Scientist: The target is a Bacteroidota protein containing the N-terminal domain of the thiol:disulfide interchange protein DsbD: MKMKKLTLIGLLVLGFQLLSQAQIKDPIVWTFAAVKTSYKHTYDIQMTAVIPKPWHIYSQSQGPGGPLPTKISFNTNPLVTVLGKPAEKGSMKEIKDEIFNIKVKLMSGTVVYTQRIKLQDDYKTNISGTIQYLVCDDKQCLPPAKKTFSVAL

The starting design is a 67-residue minibinder: DEEELEEEMEALEERMRRIRAMMFYLASSGGGGNNDDDDAIEDAMYALQYPMQNLKIEYLAIRRKLQ

Structure prediction before any mutation:
């Protein structure tokens, strides 16, 4: 009877852990587009996050000591030159972290990241990369997220 | 009850200070210019930031109960 009880308890524990991991998934919805600009061979890569209430992420621009910012990284493509850094537009709220007395910038709602790039000539290619971020509300933070993307030019 | 909550808050503060010290150590170890090392440090920083933020949330919830 010991082995049957241990097997049943093992199955219940495994089932419980599976249910716990399936509870809350990353609620952020990302869309990606390449928008041709008025400059020849130049595109704006728009990376749009829809962040439903009550969730937020952290601005890509944070002071020292704060939570890690949203980070956008582009894979190397020899046909593509990345021009400058992404712009971040959306609802930003600055709060004070009362525990460490630091400023923290939160992003919510619809947030658009825009990266200007230049494509060599009229080649057909993609630009790809990764977005890392932390999703939190007042009750919890979700495990760190990594969103990969690829956009046709 | 109130004393137990205050003890929990103190324990949470100590855990947060330890994580913050680890994050400072990792930040001081970066900057070598090696992309693989920088990526590993960044992943470690995100891994520490996740428990840090959840500890802050728990701390503030307990503090609210004491008010």
């Amino acid at each position: 009877m010991k082995m049957k009880k241990l097997t049943l308890i093992g199955l219940l524990v495994l089932g419980f852990q599976l249910l716990s991991q399936a509870q809350i998934k990353d609620p952020i919805v990302w869309t990606f587009a390449a928008v041709k600009t008025s400059y020849k061979h130049t595109y704006d890569i728009q990376m749009t996050a829809v962040i439903p209430k009550p969730w937020h992420i952290y601005s890509q621009s944070q002071g020292p000591g704060g939570p890690l910012p949203t980070k956008i990284s582009f894979n190397t493509n020899p046909l593509v030159t990345v021009l400058g850094k992404p712009a971040e537009k959306g609802s930003m709220k600055e709060i004070k972290d009362e525990i460490f007395n630091i400023k923290v910038k939160l992003m919510s709602g619809t947030v658009v990241y825009t990266q200007r790039i230049k494509l060599q000539d009229d080649y057909k290619t993609n630009i790809s990369g990764t977005i890392q971020y932390l999703v939190c509300d007042d009750k919890q933070c979700l495990p760190p997220a990594k969103k990969t993307f690829s956009v046709a030019l | 009850d109130e004393e137990e909550l205050e003890e929990e808050m103190e324990a949470l503060e100590e855990r947060m200070r330890r994580i913050r010290a680890m994050m400072f150590y990792l930040a001081s170890s970066g900057g070598g210019g090696n992309n693989d090392d920088d990526d590993a440090i960044e992943d470690a920083m995100y891994a520490l930031q996740y428990p840090m933020q959840n500890l802050k949330i728990e701390y503030l919830a307990i503090r609210r109960k004491l008010q």

How does it sit?

Colleague: Mostly on its second helix. Binder Y46 lies against target L68, Q132, Y133 and P144, and binder Y50 against target L134 and C141 through P144. Binder M16 and R20, on the first helix, reach target I99 and F100. All structures and outcomes here are computed, not measured.

Scientist: With that as the current lead, would binding suffer from the binder mutations K56P and I57L?

Colleague: Yes, predicted binding suffers badly. Binder K56 salt-bridges target D97, and I57 touches the target's D138–Q140 loop. The variant has no reliable placement; proline removes the charge and probably distorts the helix, though the mutations aren't separated here.

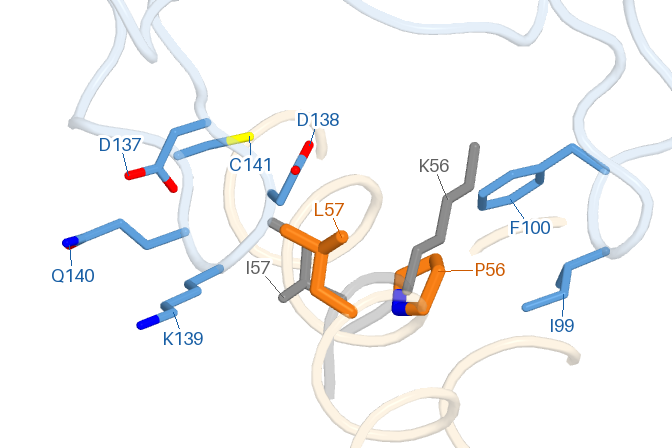
K56P and I57L near target I99, F100 and D137–C141, with old side chains gray, new ones orange and target residues blue. These views use one predicted model apiece and draw its polar contacts as dashes; the text counts only contacts that most of the models share.

Scientist: How does M16I with N54V fare against the current lead?

Colleague: Worse, in the prediction. Binder M16 touches target I99, and N54 hydrogen-bonds to target C141's backbone. Valine's side chain cannot make that bond, and both replacements are beta-branched, which helices disfavor. Either might explain the uncertain docking.

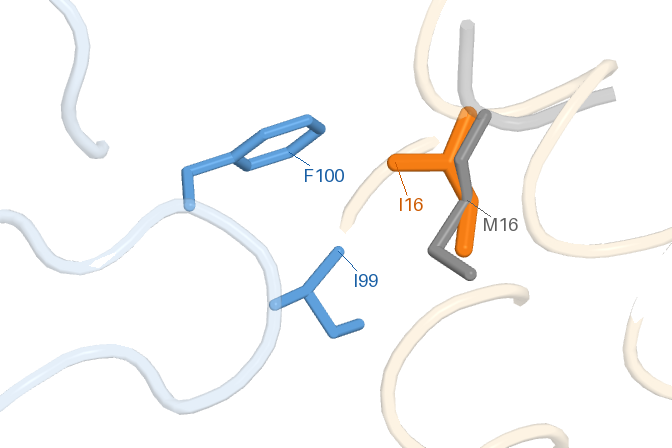
M16I beside target I99 and F100.

Scientist: Is I57Y with R63N an improvement?

Colleague: No, a large predicted regression, with no dependable pose. Asparagine cannot keep binder R63's salt bridge to target E98, and tyrosine may crowd the target loop that isoleucine touches.

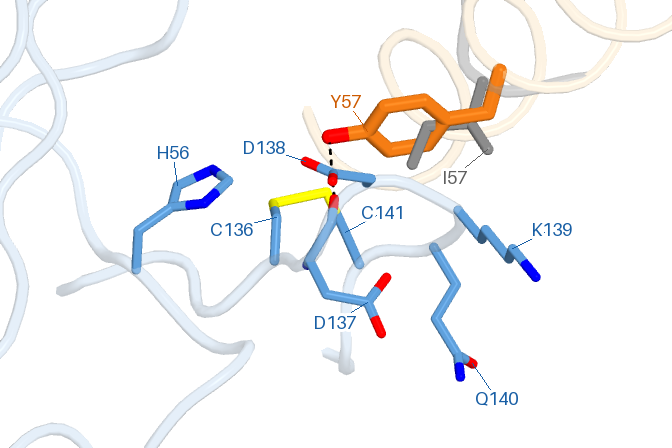
I57Y near target H56 and C136–C141.

Scientist: Would binding suffer with R20F and Y50L?

Colleague: Yes, severely, the model says. Binder R20 rests on target F100, while Y50 covers the target's C141–P144 stretch. Leucine may be too small there, but without a settled pose or separate mutations, the cause stays open.

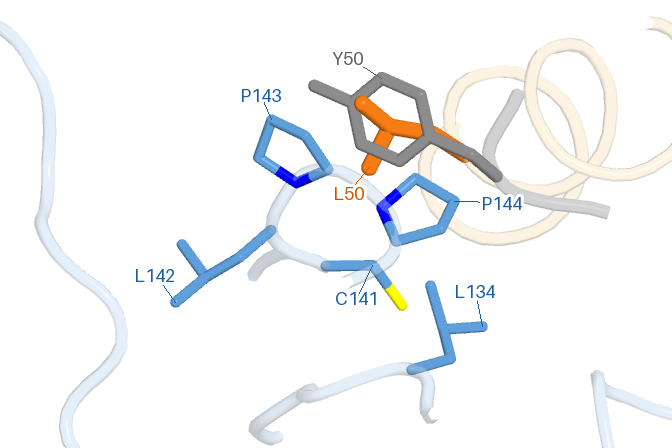
Y50L against target L134 and C141–P144.

Scientist: How does Y46E with I57W compare?

Colleague: It is predicted to fare far worse, and its placement is unclear. Glutamate replaces binder Y46's ring with a charge beside nonpolar target L68 and P144, and tryptophan may be too bulky for the target's D138–Q140 loop.

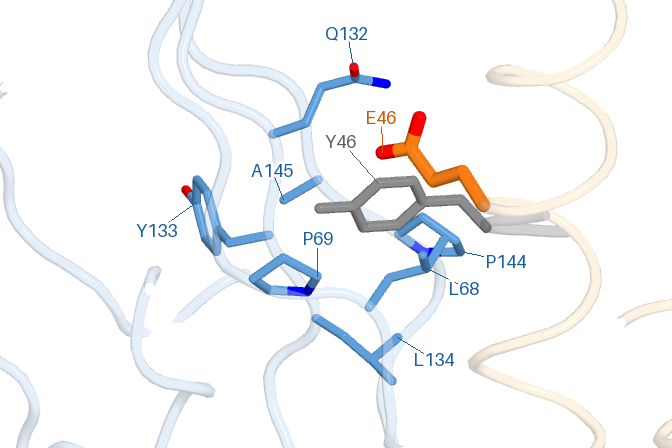
Y46E, laid onto the earlier design's pose, near target L68, Q132, Y133 and P144.

Scientist: Does Y46D alone improve binding?

Colleague: No, computed binding falls sharply. Besides packing, binder Y46 hydrogen-bonds to the backbone of target P69 and Q132. Short, charged aspartate probably cannot span that site, and no convincing complex emerges.

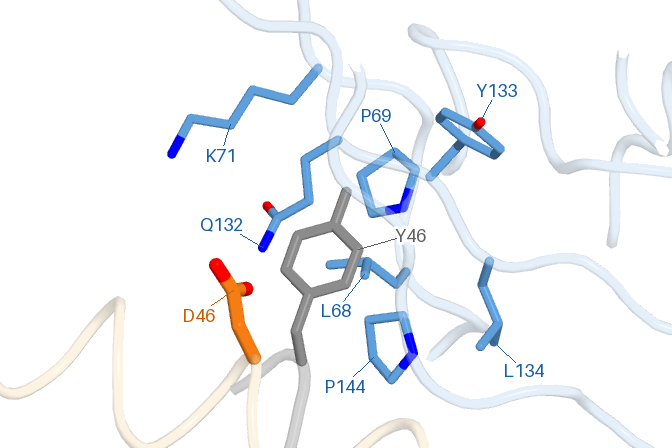
Y46D near target L68, P69, Q132 and P144.

Scientist: If R17Y were made, would binding suffer?

Colleague: No, it is expected to hold steady. Binder R17 has no lasting target contact; tyrosine reaches target F100 without evident benefit, so it isn't kept.

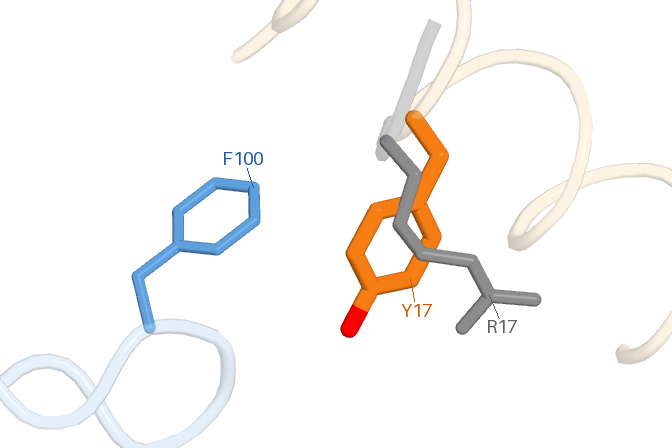
R17Y beside target F100.

Scientist: How does Y46F with K56T fare?

Colleague: Far worse, as modelled, with no trustworthy pose. Phenylalanine keeps the ring but lacks the hydroxyl for bonding to the target backbone, while threonine gives up the salt bridge to target D97. Either loss could matter.

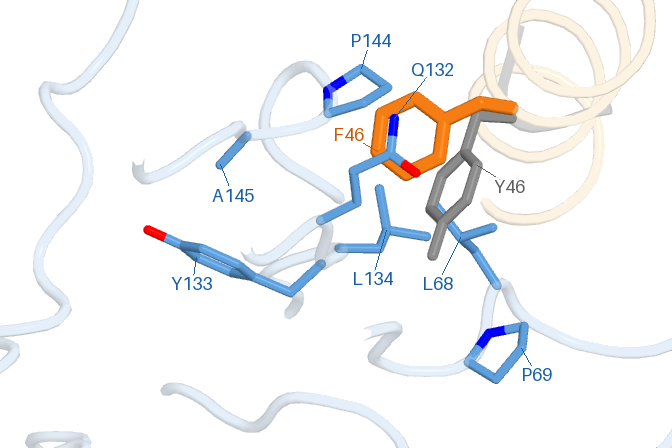
Y46F near target L68, P69, Q132 and Y133.

Scientist: Is Y46N an improvement?

Colleague: No, a steep predicted regression. Neutral asparagine leaves the docking unresolved, as aspartate does, suggesting that the trouble is losing tyrosine's reach and packing against target L68 and P144, rather than charge alone.

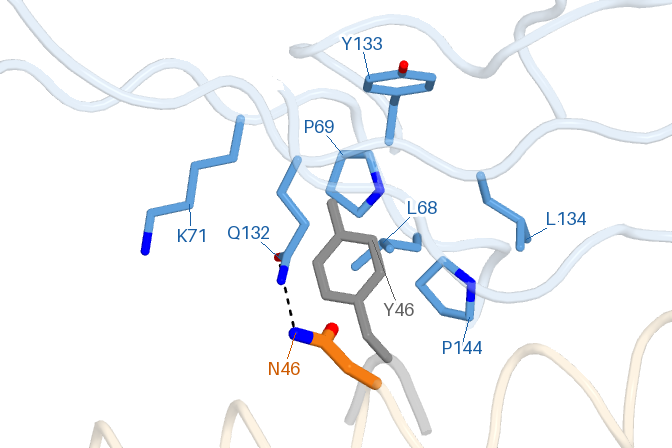
Y46N near target L68, P69, Y133 and P144.

Scientist: Would E42K with R63F hurt binding?

Colleague: Yes, greatly, by prediction, and the binder finds no definite seat. Binder E42 lies against target K71, where lysine might be repelled, and phenylalanine cannot replace R63's salt bridge to target E98.

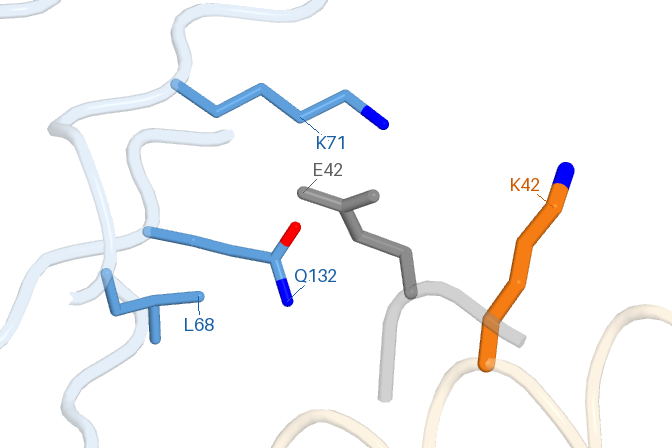
E42K near target L68, K71 and Q132.

Scientist: Briefly, how does Q49D fare?

Colleague: Far better in the model, and it becomes the current lead. Binder Q49 hydrogen-bonds to target G66's backbone; aspartate bonds to target L68's backbone instead, touching that residue as well as P67. Binder M23 gains contact with target L68, and binder Q53 with target P67, although Y46 loses its bond to target Q132. The short carboxylate may seat this loop more snugly.

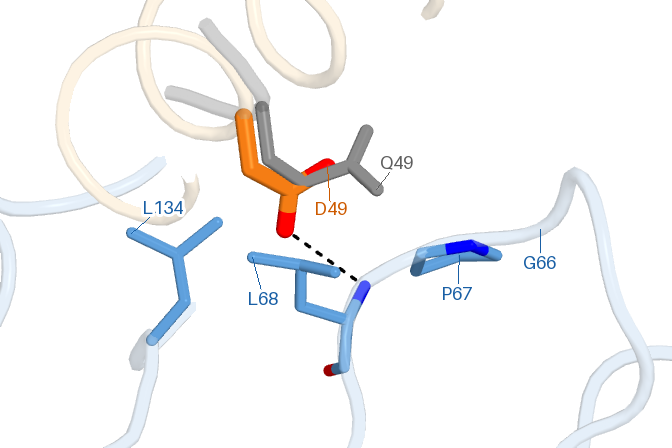
Q49D beside target G66, P67, L68 and L134.

Scientist: Does adding M16L and Y50W improve binding?

Colleague: Yes, a predicted improvement, and both join the current lead. Leucine keeps methionine's contact with target I99. Tryptophan covers the same patch as tyrosine and adds hydrogen bonding to the backbone of target C141 and L142. That plausibly helps, but neither mutation is isolated.

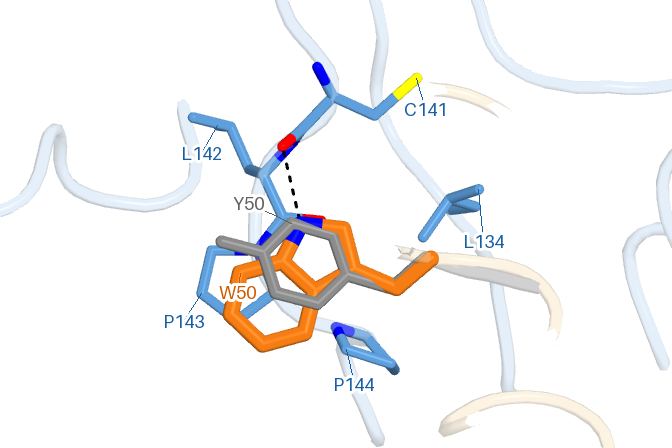
Y50W against target L134 and C141–P144.

Scientist: Would binding suffer with I57L alone?

Colleague: No, modelled binding holds steady. Leucine touches target D138, K139 and Q140 just as isoleucine does, so a similar hydrophobic side chain seems to serve. The current lead keeps I57.

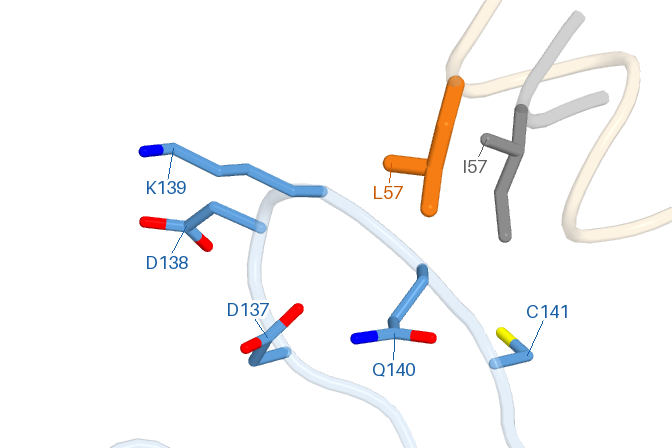
I57L beside target D137–C141.

Scientist: How does M52V with I57N compare?

Colleague: It is computed to fare far worse. Valine still touches target F100, but asparagine retains only K139 of the target's D138–Q140 loop. Target I99 also loses binder L16 and gains binder L60. Thinner loop coverage may be responsible, though valine could contribute.

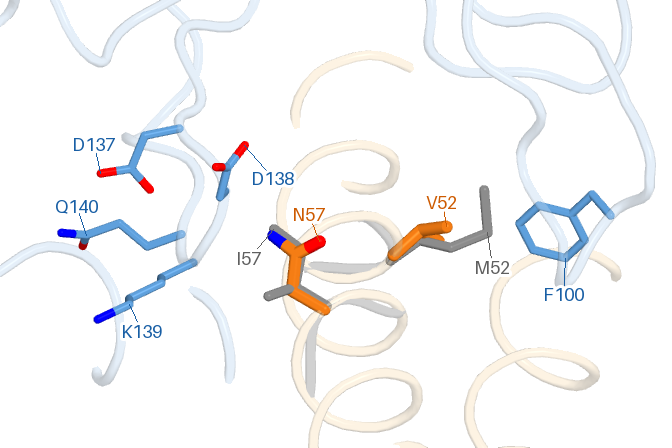
M52V and I57N near target F100 and D137–Q140, with the old binder laid onto the new pose.

Scientist: Is R20F with N54P an improvement?

Colleague: No, a major predicted regression, without a credible pose. Proline removes binder N54's bond to target C141 and probably kinks the helix. Swapping arginine for phenylalanine beside target F100 may also cost something.

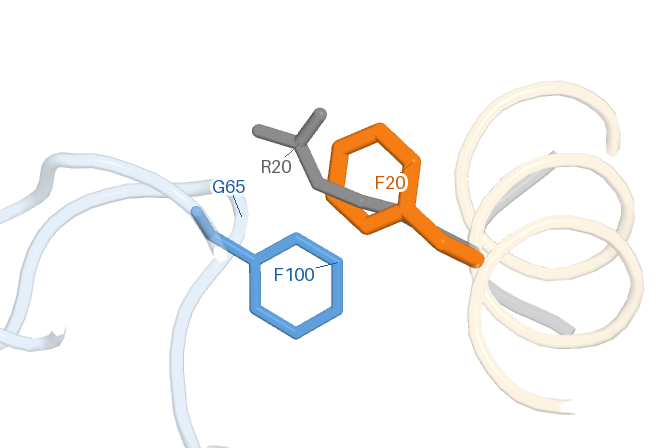
R20F near target G65 and F100.

Scientist: If D49N were made, would binding suffer?

Colleague: Yes, heavily, according to the model. Asparagine keeps aspartate's contacts and adds a bond to target G66's backbone, while binder L60 reaches target I99. But binder M23, E42 and D43 lose target L68, K71 and Q132, respectively. Since glutamine and asparagine both trail aspartate, the negative charge probably matters, though the local contacts don't show why.

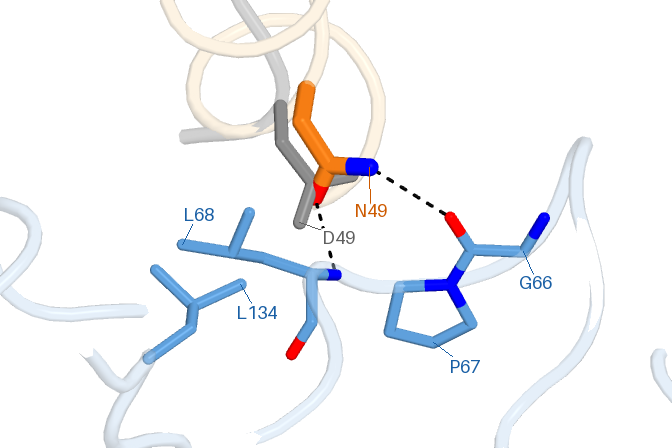
D49N beside target G66, P67, L68 and L134.

Scientist: How does E13L with M22E fare?

Colleague: Better, by prediction, and both are kept. Neither original residue contacts the target consistently. Binder L13 only grazes target I99, and binder E22 still makes no regular contact, so the interface doesn't readily explain the gain.

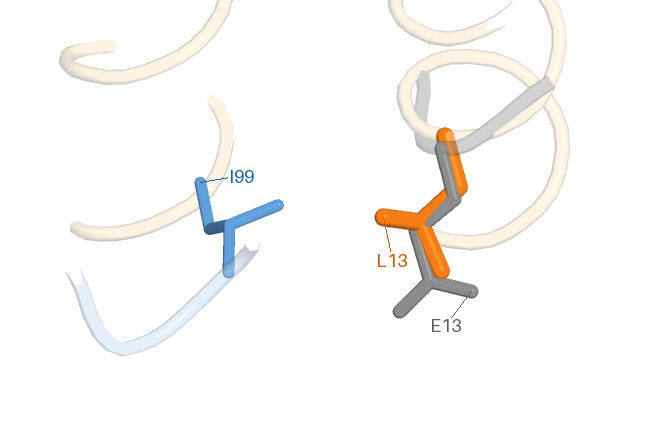
E13L near target I99.

Scientist: Which design comes out best overall?

Colleague: The one carrying E13L, M16L, M22E, Q49D and Y50W, predicted to bind far better than the start, with a confidently modelled interface: DEEELEEEMEALLERLRRIRAEMFYLASSGGGGNNDDDDAIEDAMYALDWPMQNLKIEYLAIRRKLQ

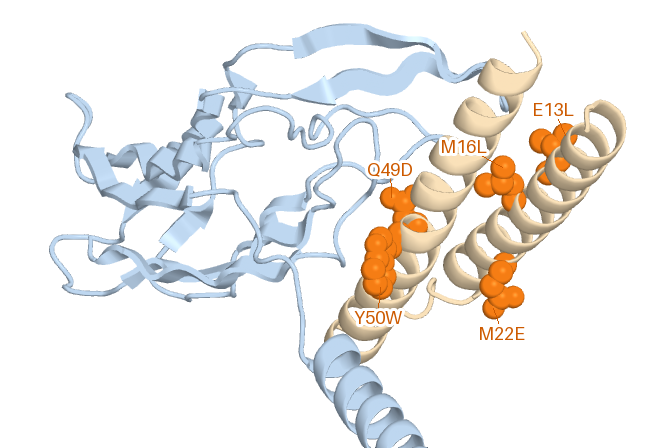
The final complex, with the target pale blue, the binder pale orange and side chains that differ from the start as orange spheres.

Scientist: What does this target want from a binder?

Colleague: The predictions favor a helix that covers nonpolar patches while hydrogen-bonding to exposed target backbone. The clearest preferences are binder Y46, reaching target L68, P69 and P144, and binder D49, bonding to target L68. Short polar replacements at 46 and neutral amides at 49 are disfavored.

Paired mutations give less certain support for a large aromatic at binder position 50, preferably tryptophan, and asparagine at 54, both meeting target C141. Position 57 accepts isoleucine or leucine, while designs with aromatics or asparagine there fare poorly. Around the edge, the best design sets binder L16 and R20 against target I99 and F100, and pairs binder E42, D43, K56 and R63 with target K71, K146, D97 and E98, respectively. The predictions favor keeping those complementary charges and avoiding proline in the binding helix.